# Designing a minibinder for a Bacteroidota PF14869 domain protein

The target is a PF14869 domain protein from Bacteroidota.

Target sequence: MCFYVSASPDMIGELKPSNSFKVLSDNGKFVNMTVIPNRGAIIIGSGTYEISSDSIYVEHVEKSLDLPQLTGADNILYFTLKDDAELMVLKYFIKNDRQGNEINTWCYETWKRVNMPTTYPKDLVR

Starting binder: MNIDLWIPLKPGGSEEEVDEQVRELEEAVDEILEEGNPELEEYFSKEDIVRILLGIKEFLKSR

Computed backbone of the complex, before any changes:
């Protein structure tokens, strides 16, 4: 999903992709998901990934709702870790939009690390 | 299994927008616990999916 998290000074143009999440497991799986009212959590994109260098990782895409043309393809992501790896800046190229129009656009995204505690007391669920 | 979890940074939203996201996450957790989510369960256990969603919820509440 392409969005400019740090580039928008207000919310008017950013309403739709407001709650996506990126999950990377140490067994080499990735899932990008969102939560939609009355639909719950859904997969926006998923597959496997591998780290190629200190600045590049590759997603081998198995499912992609936002960019269906990526299904079965590789997405090369240039990443930069900042603030003691608390921030990740991703840069990637999109040749075509969802409708198949050629847009040839670099997407820039800024992500914040969310700490995963090993356990959650059940009372914190609500 | 170790999970790296990331959330996008966007222009500061209103407290009402964050509260709505928190509510949506709570509903998503309830749905996982009551009915499951077969697509997500191809990648993570139900327990891990709940931990992911709760981790995001707690992050949003503590902002």
């Amino acid at each position: 999903m392409c969005f400019y998290v740090s580039a928008s000074p207000d919310m008017i143009g950013e309403l739709k992709p407001s709650n996506s999440f990126k999950v990377l497991s140490d067994n080499g799986k990735f899932v990008n998901m969102t939560v939609i009212p009355n639909r719950g959590a859904i997969i926006i994109g998923s597959g496997t990934y591998e780290i190629s260098s200190d600045s590049i990782y590759v997603e081998h895409v198995e499912k992609s709702l936002d960019l269906p043309q990526l299904t079965g393809a590789d997405n090369i992501l240039y990443f930069t870790l900042k603030d003691d790896a608390e921030l990740m800046v991703l840069k990637y190229f999109i040749k075509n939009d969802r409708q198949g129009n050629e847009i040839n656009t670099w997407c820039y995204e800024t992500w914040k690390r969310v700490n995963m505690p090993t356990t959650y007391p059940k009372d914190l669920v609500r | 299994m170790n999970i790296d979890l990331w959330i996008p940074l966007k222009p500061g939203g209103s407290e009402e927008e964050v509260d709505e996201q928190v509510r949506e996450l709570e509903e998503a957790v309830d749905e996982i616990l009551e009915e499951g989510n077969p697509e997500l369960e191809e990648y993570f256990s139900k327990e891990d999916i709940v931990r992911i969603l709760l981790g995001i919820k707690e992050f949003l509440k503590s902002r």

Nothing here is measured in a lab: both the structures and the effects of the mutations are computer predictions.

## Trial 1: Glu26→Arg

With Glu26→Arg in its first helix, the binder is predicted to bind about as well as before. The charge reverses, but neither side chain holds a contact with the target. A few contacts appear elsewhere without evident benefit, so the starting design stays.

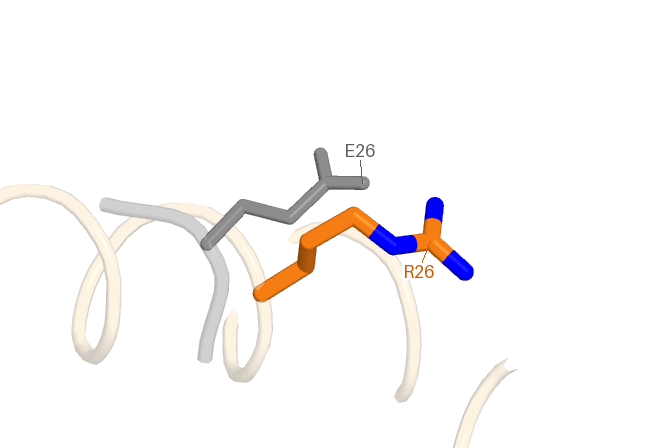
Glu26→Arg with the old binder overlaid on the new pose, the old side chain gray and the new one orange; target residues, blue in other close-ups, are too distant to draw. Each close-up shows one of several predicted models, with close polar atoms joined by dashes; only those that persist from model to model count as bonds in the text.

## Trial 2: Ile56→Val

Ile56→Val, in the third helix, is expected to leave affinity essentially unchanged. Valine is one carbon smaller but still rests against the target's Phe21, suggesting that either branched hydrophobic residue serves here. The mutation is not kept.

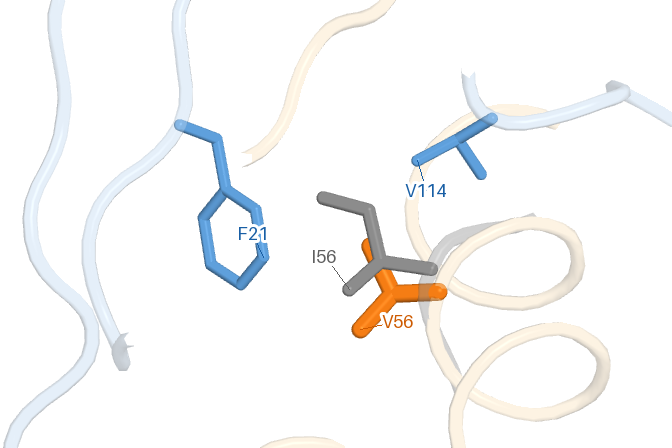
Ile56→Val beside the target's Phe21 and Val114.

## Trial 3: Asp4→Glu, Leu9→Ile and Gln21→Thr

This trial combines Asp4→Glu and Leu9→Ile in the binder's strand with Gln21→Thr in its first helix, and the result is predicted to bind much worse.

Glu4 preserves the salt bridge to the target's Arg113, and Thr21 stays against target Asn19, adding a hydrogen bond. Ile9 keeps its backbone bond to target Thr110 but leans on that residue instead of Lys112. The neighboring binder residues Pro8 and Lys10 also lose contacts. The strand may fit less well, though no single mutation can be blamed.

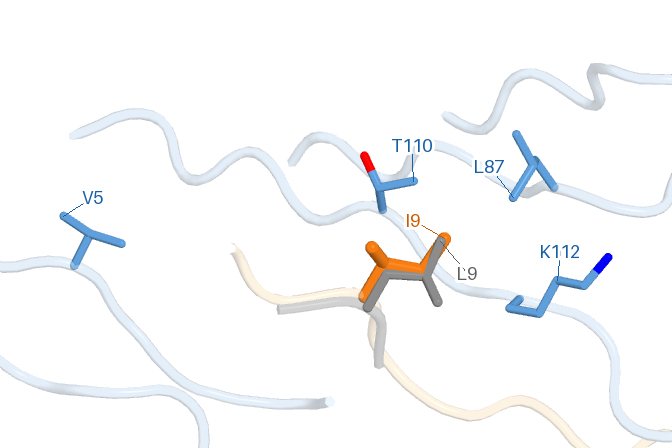
Leu9→Ile among the target's Val5, Leu87, Thr110 and Lys112.

## Trial 4: Trp6→Asp, Leu9→Ile and Pro11→Leu

Together, the strand mutations Trp6→Asp, Leu9→Ile and Pro11→Leu are expected to reduce affinity sharply. The variant cannot be placed reliably on the target, so its contacts are unknown.

Originally, Trp6 nestles among the target's Leu87, Met88, Trp111, Lys112 and Arg113. Replacing that broad ring with a small, charged group is a plausible cause, although the other mutations may contribute.

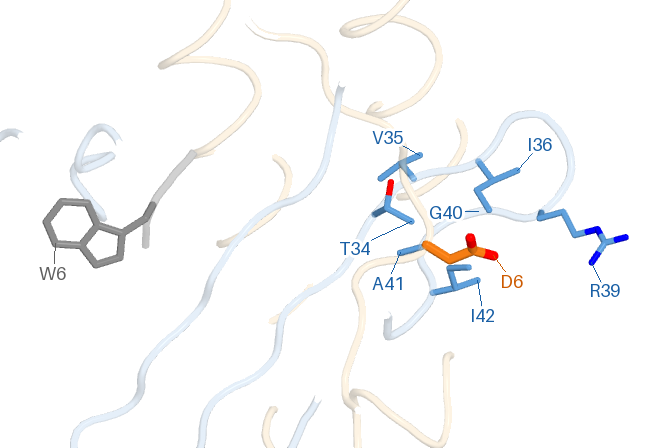
Trp6→Asp, with the variant overlaid on the earlier design's pose and target residues including Val35, Ile36, Arg39 and Ile42.

## Trial 5: Lys57→Arg

Lys57→Arg, in the third helix, makes no appreciable difference to predicted binding. Both residues are positively charged, and neither engages the target consistently.

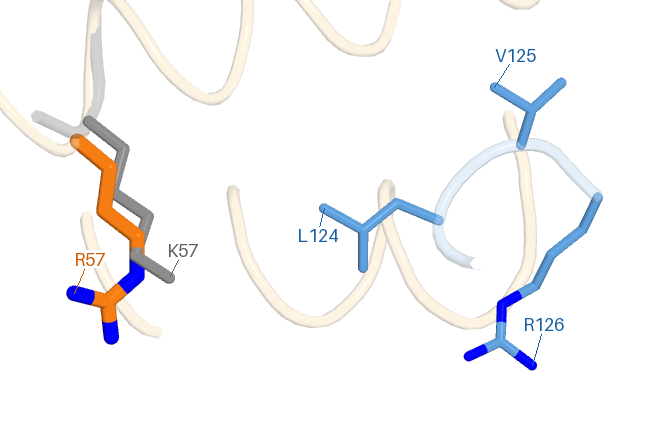
Lys57→Arg with the target's Leu124, Val125 and Arg126.

## Trial 6: Pro11→Lys

Pro11→Lys, at the end of the strand, leaves expected affinity about where it was. Proline has no stable contact here, and lysine only grazes the target's Asp10, Met11 and Glu14. Despite the nearby acids, no salt bridge forms.

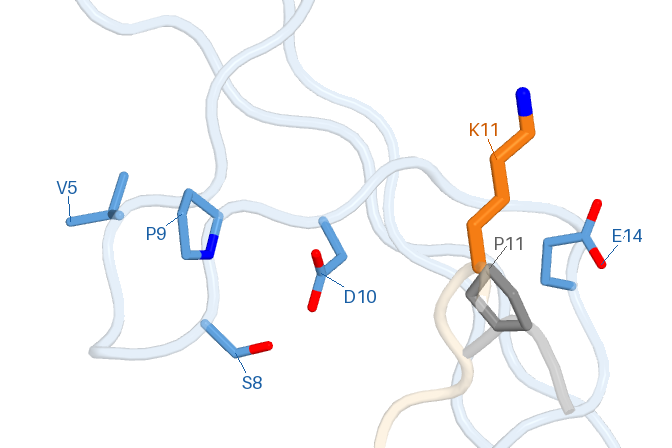
Pro11→Lys near target residues including Pro9, Asp10 and Glu14.

## Trial 7: Glu31→Ala, Leu40→Ala and Arg51→Asp

With one mutation in each helix, Glu31→Ala, Leu40→Ala and Arg51→Asp, the design is predicted to bind far worse. No trustworthy arrangement of the complex emerges, leaving only the old contacts as clues.

Glu31 hardly reaches the target, but Leu40 sits against target Met33, Ala41 and Ile43. Arg51 lies along target Met116 and Tyr120 and hydrogen-bonds to the backbone of Pro117. Shortening both binder side chains could loosen two patches at once.

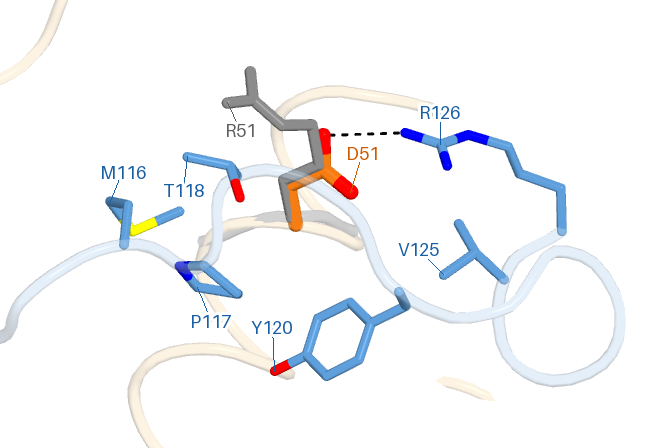
Arg51→Asp with target residues including Met116, Pro117 and Tyr120.

## Trial 8: Glu58→Asp

Little change in affinity is expected from Glu58→Asp in the third helix. The side chain shortens and keeps its charge, with no lasting target contact in either form.

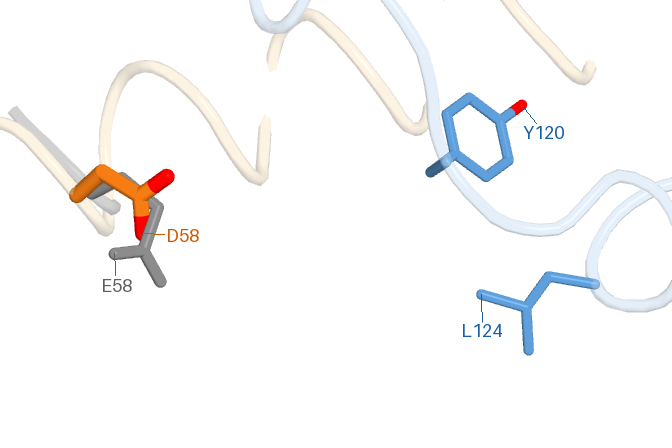
Glu58→Asp with the target's Tyr120 and Leu124.

## Trial 9: Leu9→Arg

Leu9→Arg, in the strand, is expected to reduce affinity. Arginine keeps the backbone bond to target Thr110, reaches Met11 and Leu15, and hydrogen-bonds to the backbone of Gly13. However, it gives up leucine's contact with target Lys112, whose positive charge may make it a poor neighbor for arginine. The starting binder remains the best design so far.

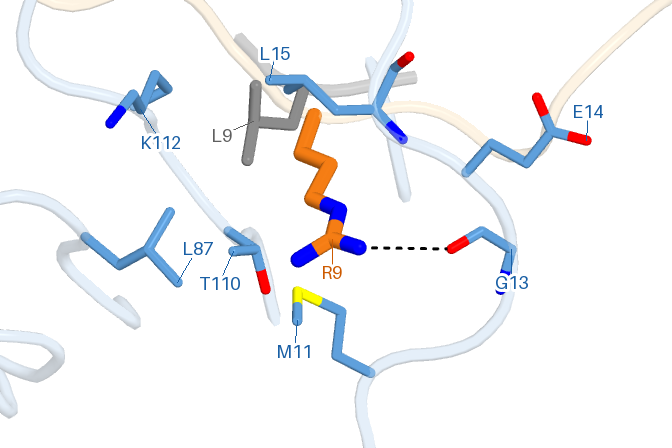
Leu9→Arg among target residues including Met11, Gly13, Leu15, Thr110 and Lys112.

## Trial 10: Pro8→Tyr, Gly13→Ala and Val18→Ile

Pro8→Tyr in the strand, Gly13→Ala in the following loop and Val18→Ile in the first helix give a design that is predicted to bind better.

Tyr8 retains proline's contacts with the target's Phe3, Ser20 and Trp111, adds Glu109, and forms backbone hydrogen bonds with Ser18 and Ser20. Proline lacks a backbone NH, so replacing it plausibly lets the strand pair more fully. Ala13 and Ile18 only brush the target around Pro17, but their contribution cannot be separated out. All three mutations are carried forward.

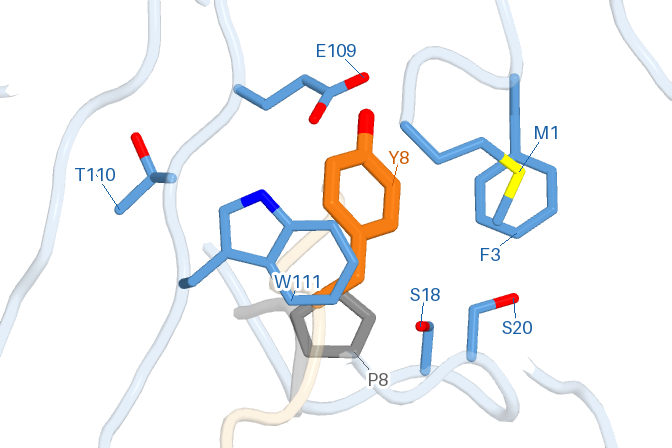
Pro8→Tyr with target residues including Phe3, Ser18, Ser20, Glu109 and Trp111.

## Trial 11: Ile7→Trp, Glu15→Gln and Asn37→Leu

Adding Ile7→Trp in the strand, Glu15→Gln in the first helix and Asn37→Leu in a loop is expected to reduce affinity greatly relative to the best design so far.

Trp7 still meets the target's Pro17, Phe21 and Lys112 but loses Val114. Leu37 touches target Ala41 without asparagine's hydrogen bond to its backbone, and Gln15 drops a faint contact with target Lys16. Excess bulk in the strand and the missing hydrogen bond are both possible causes.

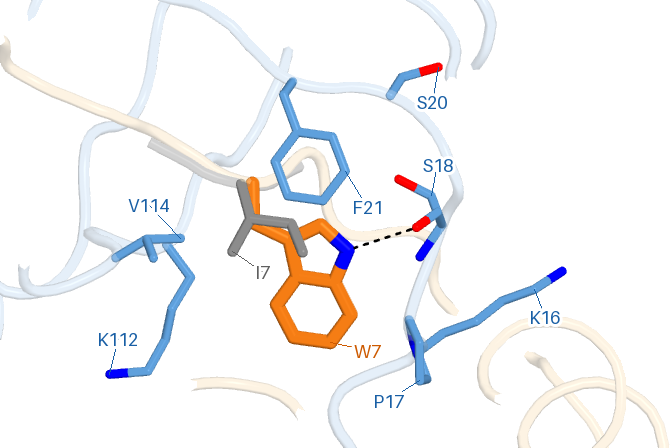
Ile7→Trp among target residues including Pro17, Phe21, Lys112 and Val114.

## Trial 12: Val50→Ile

After Val50→Ile in the third helix, the binder is predicted to bind about equally well. Both residues lean on the target's Tyr120, while binder Leu54 loses touch with target Leu124. The extra carbon offers no apparent advantage and is not kept.

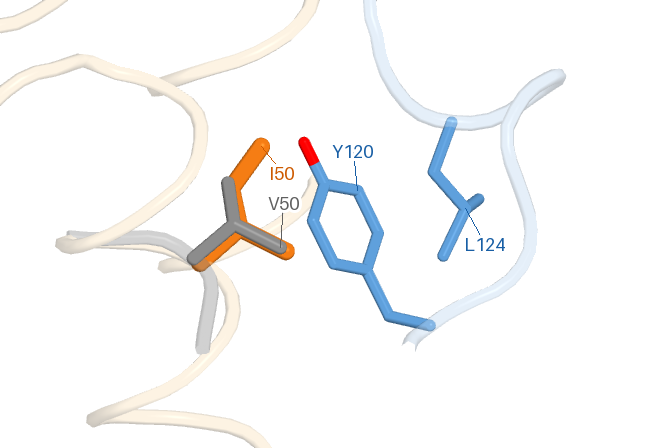
Val50→Ile beside the target's Tyr120 and Leu124.

## Trial 13: Leu5→Glu

The single strand mutation Leu5→Glu yields a design predicted to bind much worse. Glutamate maintains the backbone bond and contact with the target's Val114 but loses Met116. The likely problem is a charge in a hydrophobic site, a cost that intact backbone pairing does not appear to offset.

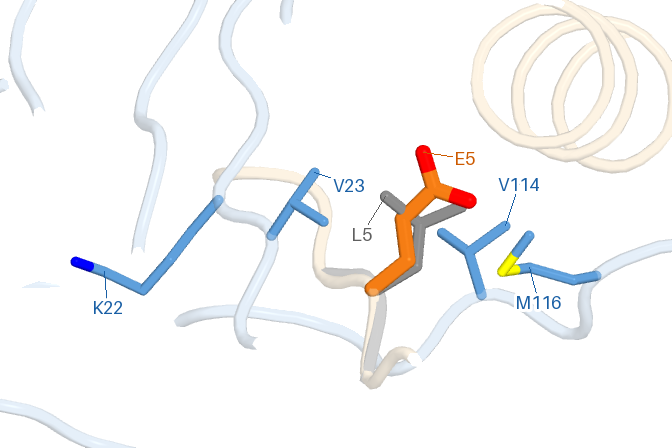
Leu5→Glu with the target's Lys22, Val23, Val114 and Met116.

## Trial 14: Ile52→Glu

Ile52→Glu, in the third helix, is expected to reduce affinity severely. Isoleucine rests on the target's Val23 and Met116, whereas the variant's placement is too uncertain to assign contacts. This nonpolar patch probably cannot compensate a carboxylate for the water it would shed.

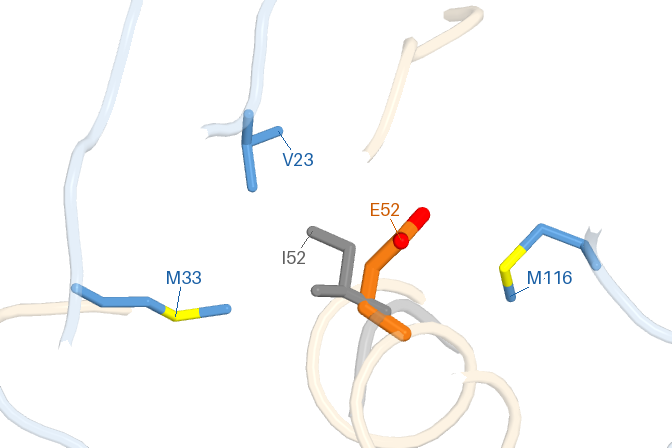
Ile52→Glu with the target's Val23, Met33 and Met116.

## Trial 15: Leu9→Thr, Lys10→Leu and Arg51→Ser

A variant carrying Leu9→Thr and Lys10→Leu in the strand, plus Arg51→Ser in the third helix, is predicted to bind worse.

Both strand positions keep their backbone bonds, but Thr9 no longer presses against target Pro17, Thr110 or Lys112, and Leu10 loses target Ser18. Ser51 scarcely reaches the target's Met116, Pro117 and Tyr120, and lacks arginine's hydrogen bond there. Thinner side-chain packing may explain the result, with each mutation's share unknown.

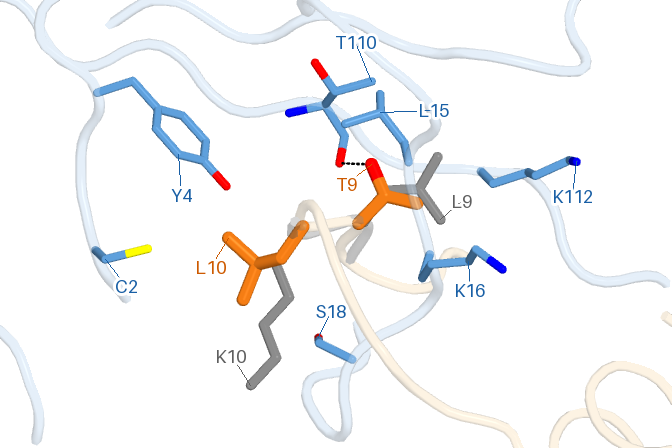
Leu9→Thr and Lys10→Leu near target residues including Leu15, Lys16, Ser18, Thr110 and Lys112.

## Trial 16: Glu26→Asp, Asn37→Asp and Glu39→Met

Glu26→Asp in the first helix, Asn37→Asp in the next loop and Glu39→Met in the second helix are jointly expected to reduce affinity.

Binder position 26 stays clear of the target, and position 39 makes only glancing contact before and after. Asp37 loses the hydrogen bond to the backbone of target Ala41, perhaps because it lacks asparagine's donor group. Binder Tyr43 also loses its bond to target Glu62, and either loss could matter.

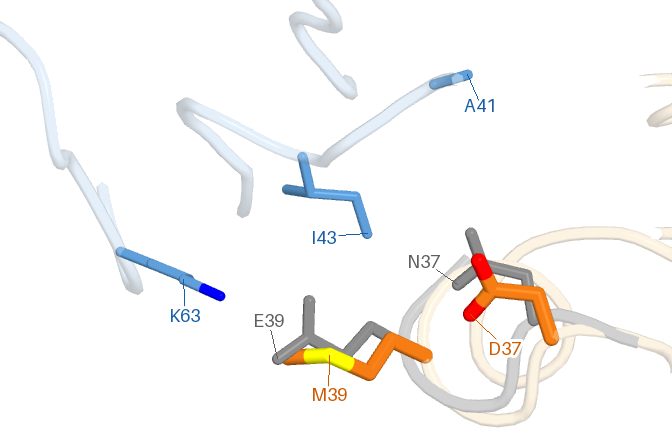
Glu39→Met and Asn37→Asp with the target's Ala41, Ile43 and Lys63.

## Trial 17: Tyr8→Leu

Tyr8→Leu, in the strand, is expected to enhance affinity. Leucine keeps the backbone bonds to the target's Ser18 and Ser20 and the contacts with Glu109 and Trp111, while letting go of Phe3.

Along the strand, binder Ile3 gains target Val23 and binder Leu5 gains target Phe21, although some contacts disappear elsewhere. The smaller side chain may help the strand settle while preserving the pairing that proline lacks. This becomes the best design so far.

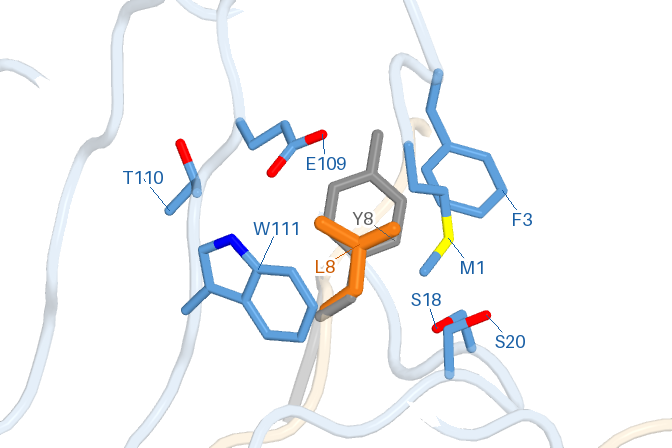
Tyr8→Leu with target residues including Phe3, Ser18, Ser20, Glu109 and Trp111.

## Trial 18: Arg51→His

With Arg51→His in the third helix, predicted binding holds roughly steady. Histidine reproduces arginine's contacts with the target's Met116 and Tyr120 and its hydrogen bond to the Pro117 backbone. Packing and hydrogen bonding therefore seem more important here than a full positive charge. Arginine stays.

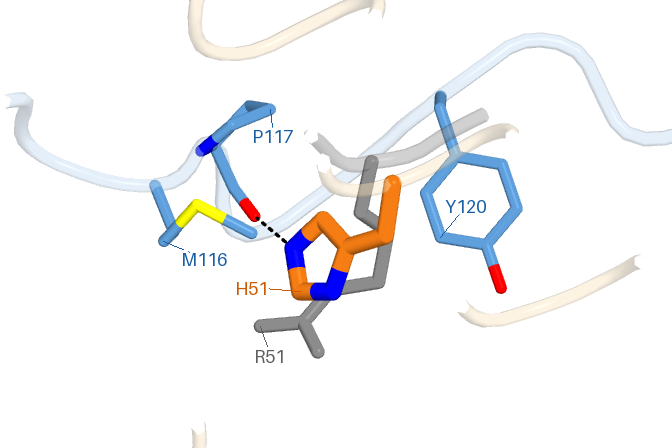
Arg51→His beside the target's Met116, Pro117 and Tyr120.

## Trial 19: Phe59→Tyr

Phe59→Tyr, also in the third helix, is expected to have little effect on affinity. The ring still lies against the target's Lys112 and Val114, though it loses Pro17. The added hydroxyl seems tolerated, but the mutation is not adopted.

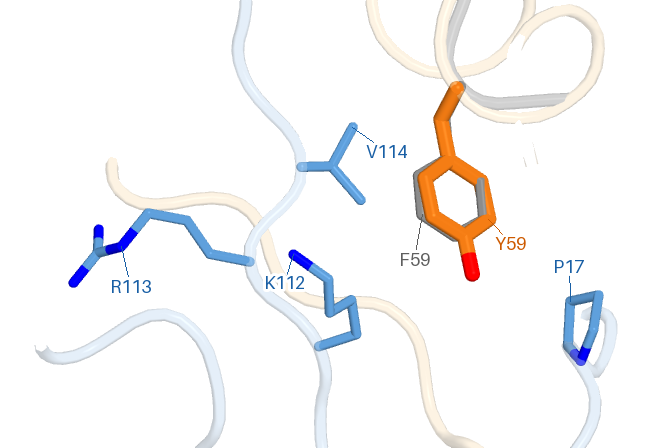
Phe59→Tyr with the target's Pro17, Lys112, Arg113 and Val114.

## The final design

The best design overall comes from trial 17. It differs from the starting binder by Pro8→Leu, Gly13→Ala and Val18→Ile, and is predicted to bind far better.

Final binder: MNIDLWILLKPGASEEEIDEQVRELEEAVDEILEEGNPELEEYFSKEDIVRILLGIKEFLKSR

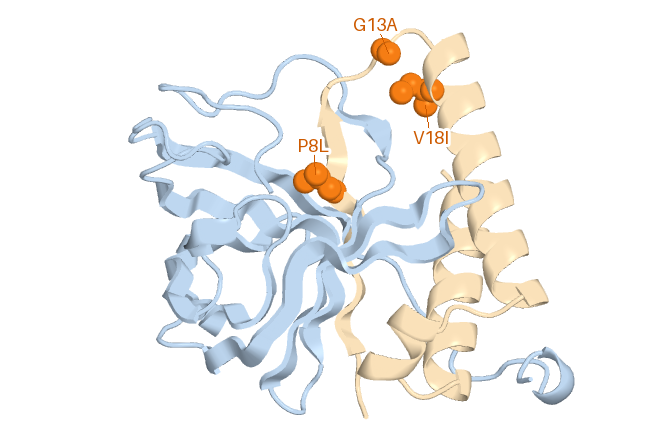
The final complex, with the target pale blue, the binder pale orange and the side chains that differ from the start as orange spheres.

## What this target wants from a binder

The predictions favor a binder strand that pairs with the target's backbone on both sides. At binder position 8, leucine does best of the residues tried, and proline seems to limit that pairing. Nearby, the favored design has hydrophobic Leu5, Trp6, Ile7 and Leu9, along with an Asp4 salt bridge to target Arg113.

The binder's helices supply further nonpolar contacts through Leu40, Ile52, Ile56 and Phe59, with valine tolerated at 56 and tyrosine at 59. Position 51 appears to need a side chain that both packs and donates a hydrogen bond, as arginine and histidine do. Binder Asn37 also looks worth keeping for its bond to target Ala41.

The clearest things to avoid, according to the predictions, are glutamate at binder positions 5 and 52 and, less severely, arginine at 9. Replacing Trp6, Ile7, Asn37 or Leu40 also looks risky, though that evidence comes only from combined mutations. The single mutations tried at peripheral positions 11, 26, 57 and 58 do little for predicted affinity.